# Designing a minibinder for a PepSY-like domain

The target is a PepSY-like domain-containing protein from Lewinellaceae.

Target sequence: MHKLLILSLSLFAFLACTPRQAVAQDSVPAAVEQRFASLHPTAKKVAWETEANGYEAEYKLNGKEYSDTYSTSGELLETEQEIKKSQLPATVLATLKRDFAGYEIEEAARITYSDGRTVYETELEGEDEMAFDALFLEDGTFVERVALDEKDED

Starting binder, 76 residues: NEAARRGIEAIEEAERAAPEQPSLYPDVFRMMRNLYQSLKAQGLEEEMAEVRKLARQALRAFVRARFEEEDRQGQQ

Computed backbone of the complex, before any changes:
């Protein structure tokens, strides 16, 4: 019973659970911060995280959550916007119904890459709490998935 | 947990090489899956959440790297 309190935070805090204000101290390059500020002059309460190959800025605009990923040289690589599952393209929903039957859509996001290409990311959860992320093109083509909770050995 | 931290560091080191060799991403994901399941067996929920975040970041980076490789080869 009491363990549920911890789990209720993990869904929303996995971005904030990285103790990540220390990342801003630890060297978000000025070029990266300057590029972010020029792109989003009205963004507030920005939180930075270090990634293996860049930096991620989390921010809110108009009540919606976004994240930008930058290279170490300050190039914007992608922007992720949280969306409702009803905002997924009908093509993506059709692929989900056809090829991922039995999974529920727990989260959805639109990812726009710097070249303008858009993919949709879904967090899917099935029976036995098997959960994974899956990415789709706008035309519904499945691109890739990551399933950490599979008990699969090569 | 010291072993868990070392596992995360090994994944991050392997991932740093992956953008130059996108064929390495499947190995990076396999390392993440193996560590995640070990952490789950130990009940290390904070470390599990960290690996989950790393996996999501790597998935986006992998797709980005595949698009860039396709553009270089396809020249559309």
């Amino acid at each position: 019973m009491h363990k549920l309190l911890i789990l209720s935070l993990s869904l929303f805090a996995f971005l904030a659970c990285t103790p990540r204000q220390a990342v801003a101290q630890d060297s978000v390059p000025a070029a990266v911060e300057q590029r972010f500020a020029s792109l989003h002059p009205t963004a507030k309460k920005v939180a930075w995280e270090t990634e293996a190959n860049g930096y991620e800025a989390e921010y809110k605009l108009n009540g919606k959550e976004y994240s930008d990923t930058y290279s170490t040289s300050g190039e914007l690589l992608e922007t992720e916007q949280e969306i409702k599952k009803s905002q997924l393209p009908a093509t993506v929903l059709a692929t989900l119904k056809r090829d991922f039957a039995g999974y529920e859509i727990e989260e959805a996001a639109r990812i726009t890459y710097s070249d303008g290409r858009t993919v949709y990311e879904t967090e899917l959860e099935g029976e036995d709490e098997m959960a994974f992320d899956a990415l789709f093109l706008e035309d519904g083509t499945f691109v890739e998935r990551v399933a950490l909770d599979e008990k699969d050995e090569d | 947990n010291e072993a868990a931290r070392r596992g995360i560091e090994a994944i991050e080191e392997a991932e740093r090489a992956a953008p130059e060799q996108p064929s390495l991403y499947p190995d990076v994901f396999r390392m993440m899956r193996n560590l995640y399941q070990s952490l789950k067996a130990q009940g290390l929920e904070e470390e599990m959440a960290e690996v989950r975040k790393l996996a999501r970041q790597a998935l986006r980076a992998f797709v980005r790297a595949r698009f860039e490789e396709e553009d270089r080869q396809g020249q559309q």

The site is mostly strands, with many acidic side chains and some hydrophobic ones. The binder lays helix 3 across these strands, while helix 2 meets target residues 146–150 and helix 1 touches target Ala52 and Asn53.

Every structure and outcome here is computed; nothing has been measured. Each variant mutates the current lead, initially the starting binder, and is compared with it.

## K53R+L59Y

In helix 3, Lys53 pairs with target Glu49, and Leu59 packs against target Asp133, Leu135 and residues 144–146. How do larger side chains fare?

Predicted affinity falls sharply. Arg53 keeps the salt bridge, while Tyr59 gains backbone hydrogen bonds but leaves Asp133. The ring may fit poorly, though either mutation could contribute.

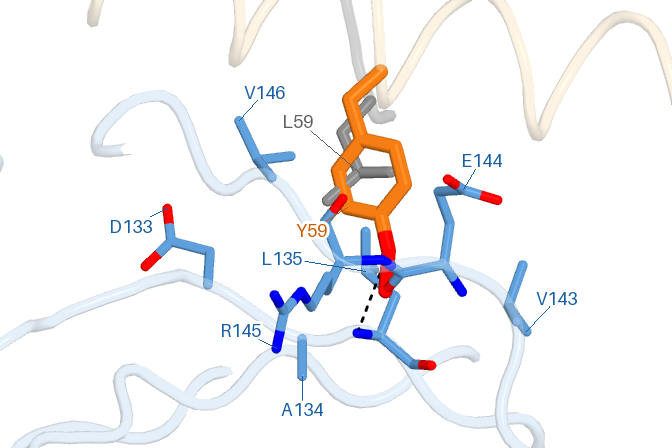
L59Y near target Asp133, Leu135 and Glu144–Val146, with the old side chain gray, the new one orange and target residues blue. Only one of the repeated predictions is pictured each time, with dashes for its possible hydrogen bonds; the description keeps to bonds found in a majority of the models.

## K40M

Lys40, in helix 2, forms a salt bridge with target Asp149. Does its charge matter?

The ranking hardly moves. Met40 only grazes Asp149, so this bridge seems dispensable.

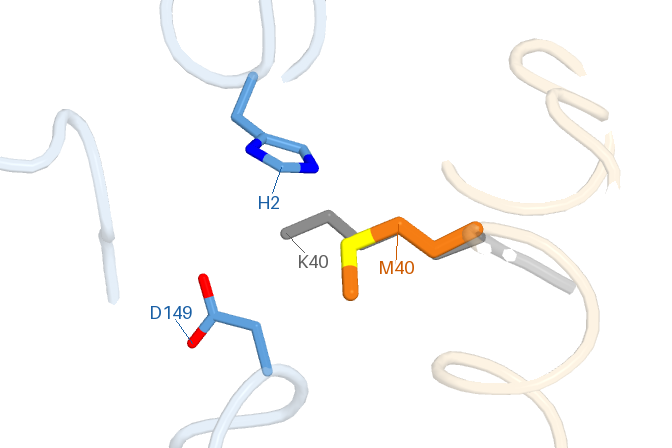
K40M beside target Asp149.

## R66K

Arg66, in helix 3, pairs with target Glu144 and hydrogen-bonds to the Val143 backbone. What does lysine do here?

The predicted effect is neutral. Lys66 keeps only the salt bridge, suggesting that the hydrogen bond adds little.

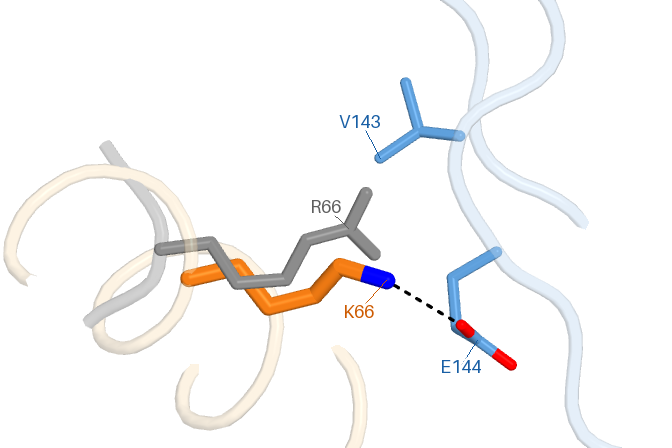
R66K with target Val143 and Glu144.

## K40R+Q57W

Lys40 pairs with target Asp149, while Gln57, in helix 3, touches target Glu51 and hydrogen-bonds to Glu56. What comes of enlarging both?

Predicted affinity holds steady. Arg40 keeps the bridge, and Trp57 adds packing on Glu49 and a hydrogen bond to Glu51. More contacts need not mean a better design.

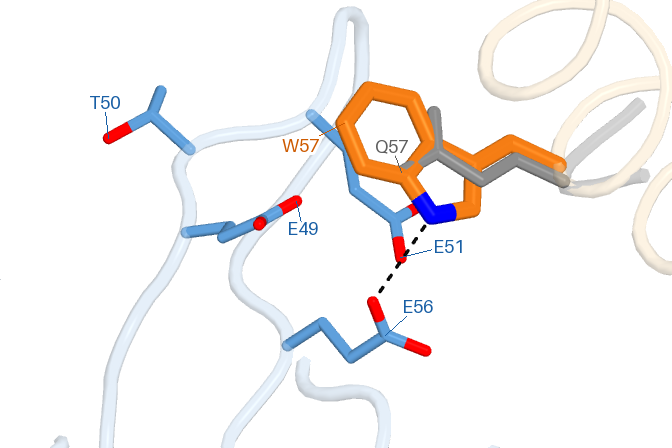
Q57W near target Glu49, Glu51 and Glu56.

## L59F

Leu59 lies between target Leu135 and residues 144–146. How does a purely hydrophobic ring compare?

This mutation is expected to hurt. Phe59 touches the same residues, but binder Val63 loses target Val143, so the ring may prop up the helix.

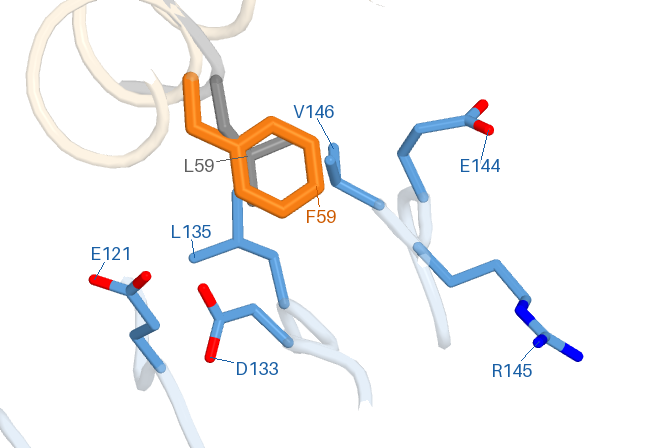
L59F among target Asp133, Leu135 and Glu144–Val146.

## D71Y

Late in helix 3, Asp71 pairs with target Arg117 but sits near negatively charged Asp115. What follows from removing its charge?

The variant ranks about level. Tyr71 just brushes Arg117; perhaps the lost attraction and repulsion cancel.

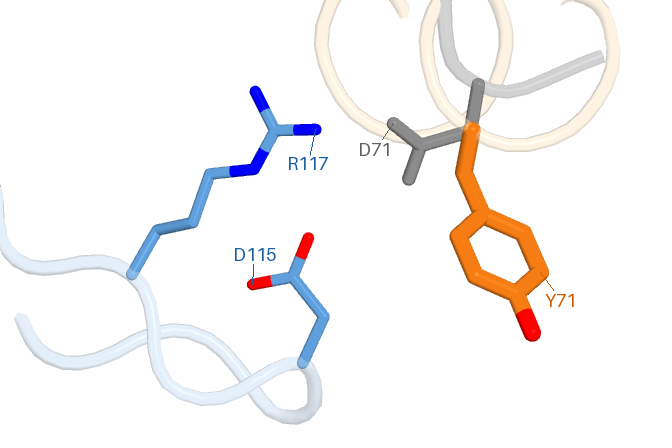
D71Y near target Asp115 and Arg117.

## F29I+V63M

Phe29, in helix 2, rests on target Val146. Val63, in helix 3, contacts target Tyr113, Leu135 and Val143. How do different hydrophobic shapes fit?

The pair is predicted to weaken binding. Ile29 keeps Val146 and Met63 also reaches Val119, but the binder shifts and loses contacts elsewhere. Methionine may be too long, although its effect is not isolated.

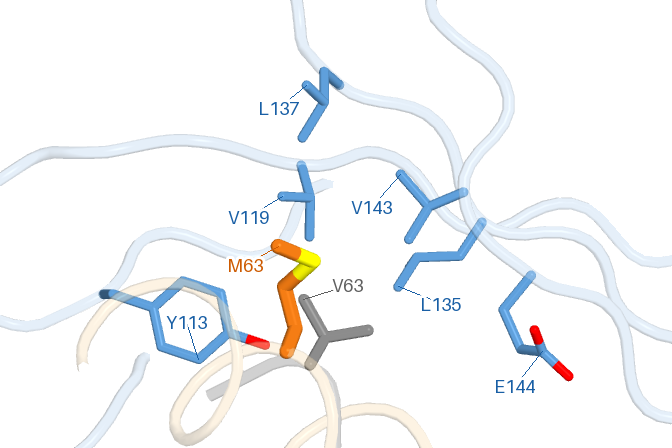
V63M among target Tyr113, Val119, Leu135 and Val143.

## P19A+F62H

Pro19, in helix 1, touches target Asn53, and Phe62, in helix 3, lies against target Glu144. What do alanine and a polar ring change?

Predicted affinity rises, and this variant becomes the current lead. Ala19 still touches Asn53, while His62 adds a hydrogen bond to Glu144. Histidine plausibly suits a carboxylate better, but replacing proline may also matter.

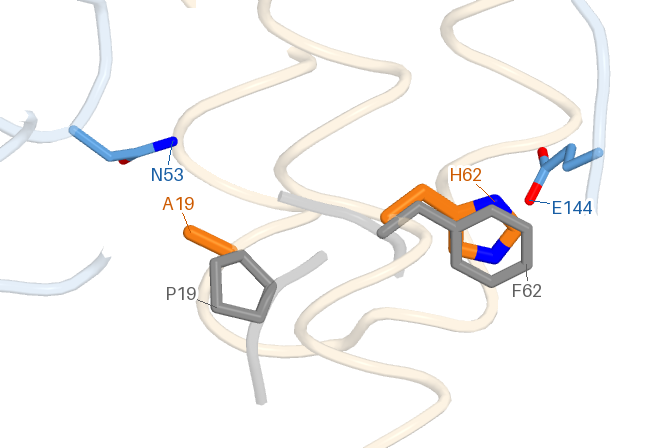
F62H and P19A with target Glu144 and Asn53.

## F67W

Phe67, in helix 3, packs against target Tyr113, Arg117, Val119 and Leu137. What happens with a larger ring?

The predicted effect is positive, and F67W joins the current lead. Trp67 meets the same four residues, probably covering this largely hydrophobic patch more fully. Target Asp133 also swaps its salt bridge from binder Arg56 to Arg52.

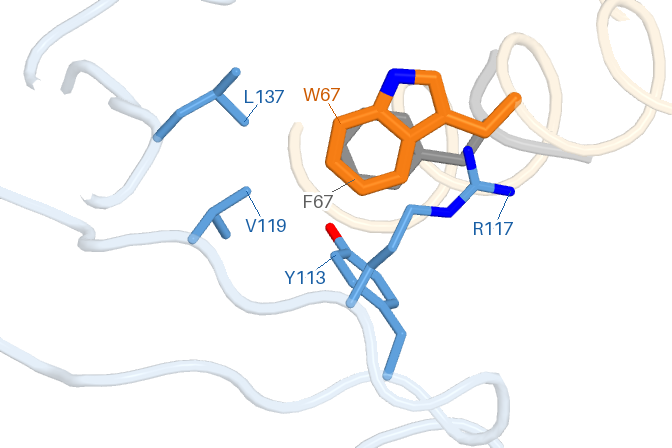
F67W against target Tyr113, Arg117, Val119 and Leu137.

## D71W

Asp71 still sits by target Asp115 and Arg117. Does tryptophan make a difference here?

Predicted binding is essentially unchanged. Trp71 finds no lasting target contact, so this position appears peripheral.

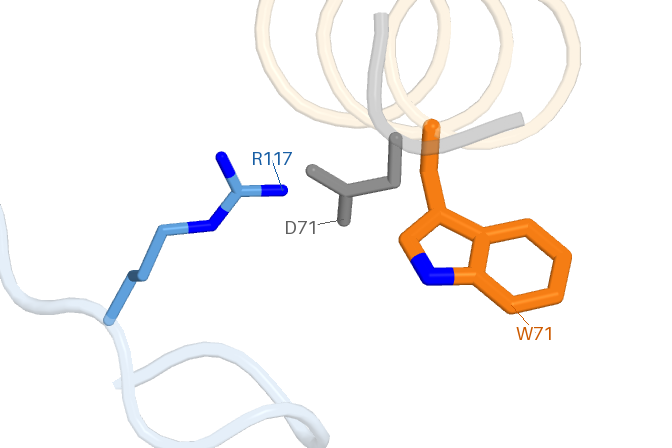
D71W near target Arg117.

## K40R+R56H

Lys40 pairs with target Asp149. Arg56, in helix 3, packs against target Glu121, Glu123 and Asp133, forming a salt bridge with Glu123. How does this pair fare?

It ranks worse. Arg40 keeps its bridge, but His56 reaches only Glu121. Since K40R was tolerated alongside Q57W, the shorter, mostly neutral histidine is the likelier cause.

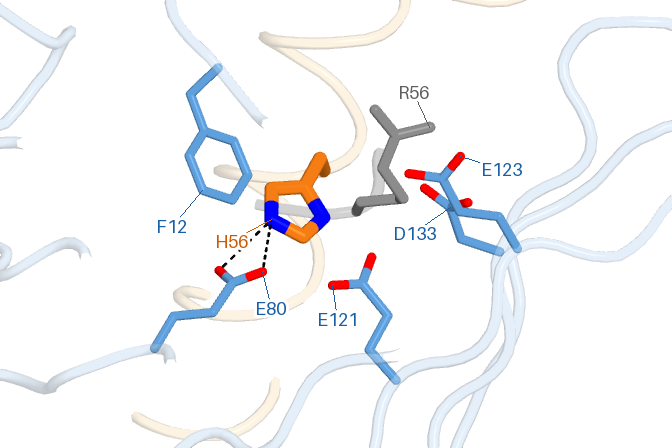
R56H near target Glu121, Glu123 and Asp133.

## E12K+E15M

In helix 1, Glu12 grazes target Ala52, while Glu15 packs on it and makes a backbone hydrogen bond with Asn53. What does replacing both acids do?

It is predicted to strengthen binding, and both mutations enter the current lead. Lys12 and Met15 each pack on Ala52, though the hydrogen bond disappears. A less negative binder probably suits this acidic target, but the credit cannot be divided.

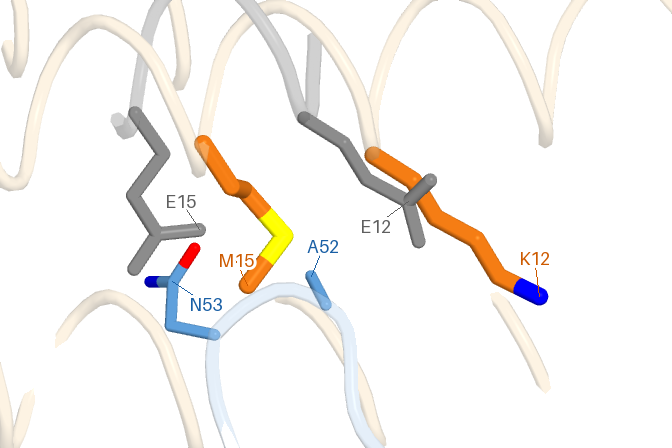
E15M and E12K beside target Ala52 and Asn53.

## R56F

Arg56 now forms salt bridges with target Glu121 and Glu123. How does an uncharged ring compare?

Predicted affinity falls steeply. Phe56 touches only Asp133, and although binder Arg52 picks up Glu123, the acidic cluster apparently needs a long cation at 56.

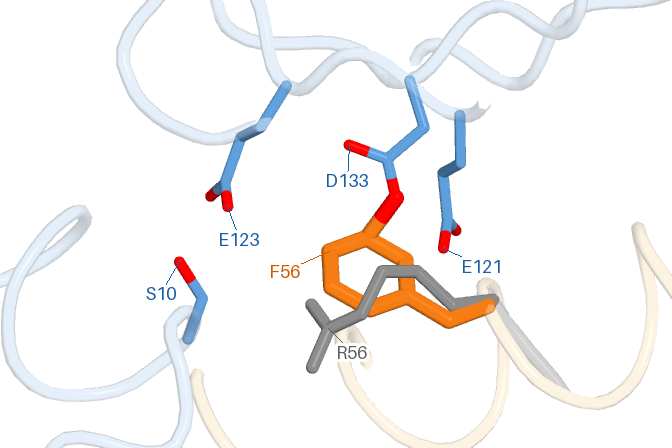
R56F near target Glu121, Glu123 and Asp133, with the old binder laid onto the new pose.

## Y36F+L59E

Tyr36, in helix 2, packs on target Ala131, Leu148 and Asp149; Leu59 contacts target Leu135 and residues 144–146. What results from removing a hydroxyl and adding an acid?

The predicted effect is strongly negative. Phe36 loses Ala131, while Glu59 loses Leu135 and approaches Glu121 and Glu144. Charge repulsion is a likely cause, though Y36F may contribute.

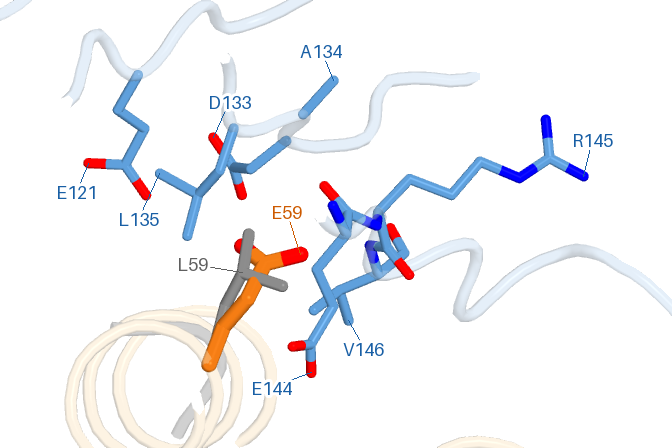
L59E among target Glu121, Leu135 and Glu144–Val146.

## R60N

Arg60, in helix 3, forms salt bridges with target Glu78, Glu80 and Glu121 and packs on Ile111. What does a short amide do here?

The variant ranks far worse. Asn60 touches only Glu78, evidently lacking the reach and charge to engage all three acids.

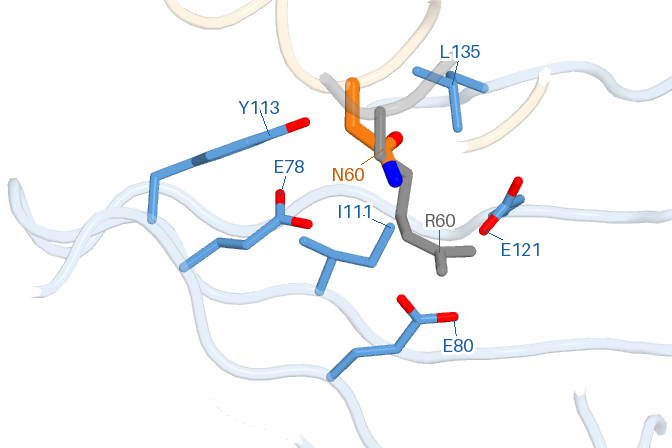
R60N near target Glu78, Glu80, Ile111 and Glu121.

## R60H+W67F

Arg60 spans those target acids, while Trp67 covers the target's Tyr113 patch. How do histidine and phenylalanine perform?

Together they are expected to hurt. His60 hydrogen-bonds to Glu78 and Glu121 but forms no salt bridges. Phe67 keeps the same neighbors yet reverses an earlier gain, so both probably contribute.

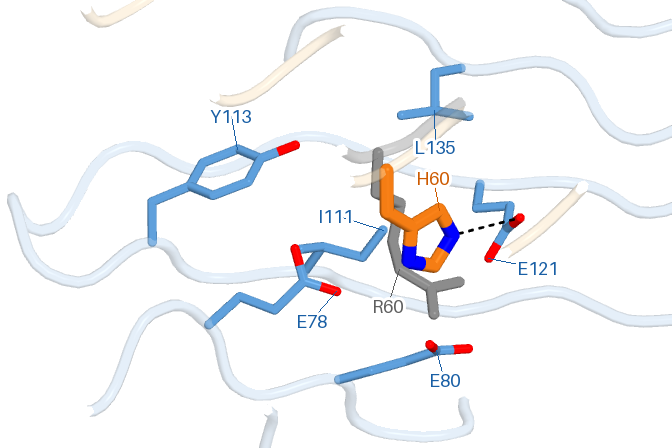
R60H near target Glu78, Glu80, Ile111 and Glu121.

## R33Y+K40R

In helix 2, Arg33 packs along target Ala147, Leu148 and Glu150 and pairs with Asp152. Lys40 pairs with target Asp149 and now hydrogen-bonds to the Asp128 and Glu129 backbone. What do tyrosine and arginine bring?

Predicted affinity falls. Tyr33 packs along residues 148–151 without a salt bridge, and Arg40 retains only the Asp128 hydrogen bond. The lost charge at 33 may matter more, since position 40 tolerated changes earlier.

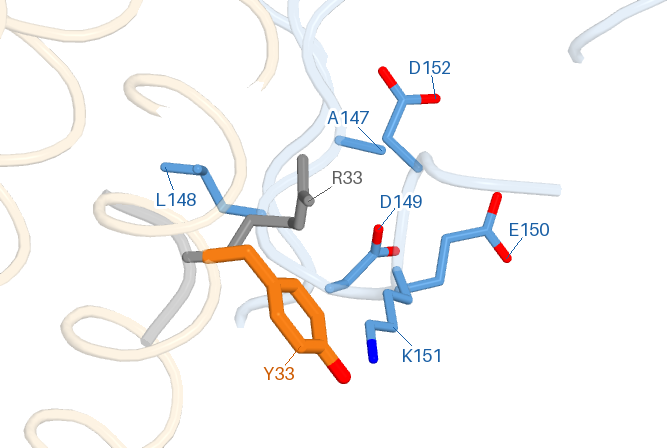
R33Y along target Ala147–Asp152.

## V63I+R64F

In helix 3, Val63 contacts target Leu135, Val143 and Glu144, while Arg64 packs on target Leu77 and Tyr113 and pairs with Glu78. What does a more hydrophobic pair do?

It is predicted to weaken binding greatly. Ile63 keeps its neighbors, but Phe64 loses Leu77 and Glu78, lying against Tyr113 and Asp115. The missing salt bridge is a plausible cause, as is extra bulk at 63.

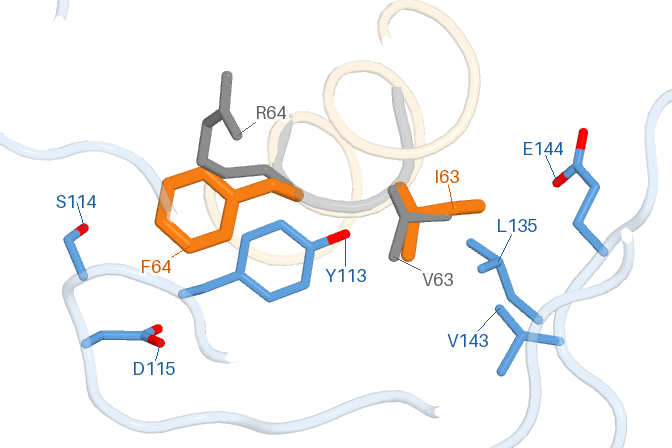
V63I and R64F near target Tyr113, Asp115, Leu135 and Val143, with the old binder laid onto the new pose.

## Y36W+Q75D

Tyr36 rests on target Ala131, Leu148 and Asp149; Gln75, in the binder's tail, has no lasting target contact. Do these mutations shift the balance?

The ranking stays about the same, so neither is kept. Trp36 adds a hydrogen bond to Asp149 as binder Gln37 loses one, possibly an even trade. Asp75 remains unengaged.

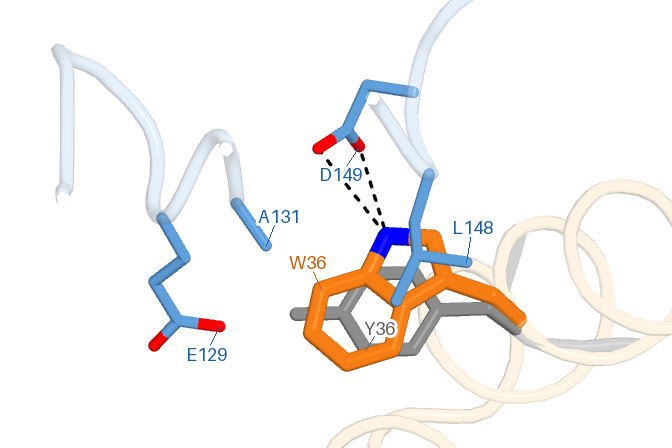
Y36W near target Ala131, Leu148 and Asp149.

## What this target wants

The best design carries E12K+E15M+P19A+F62H+F67W. It ranks far better than the start, with a confidently predicted interface.

Final binder: NEAARRGIEAIKEAMRAAAEQPSLYPDVFRMMRNLYQSLKAQGLEEEMAEVRKLARQALRAHVRARWEEEDRQGQQ

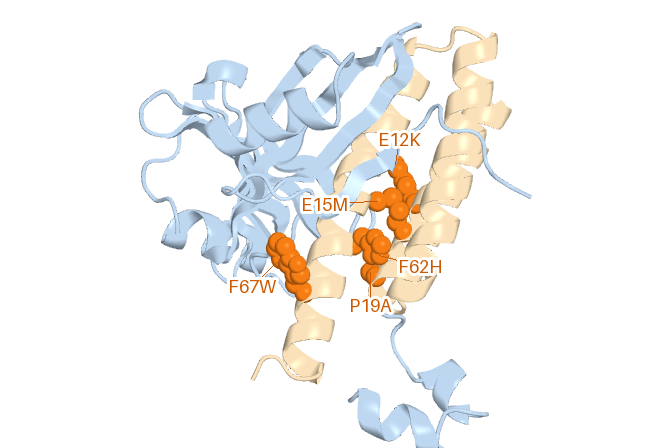
The final complex, with the target pale blue, the binder pale orange and side chains that differ from the start as orange spheres.

The predictions favor an interface carried by helix 3. Long, positive side chains belong at 56 and 60, where arginines engage target Glu78, Glu80, Glu121 and Glu123. Binder Leu59 suits the space by target Leu135, and Trp67 is preferred over phenylalanine on the Tyr113 patch.

With less certainty, because they were tested in pairs, the predictions favor binder Arg33, Val63 and Arg64, Ala19 together with His62, and Lys12 together with Met15. Binder positions 40, 66 and 71 look tolerant.

The changes to avoid are rings or an acid at 59 and neutral replacements for the arginines facing the target's acidic clusters.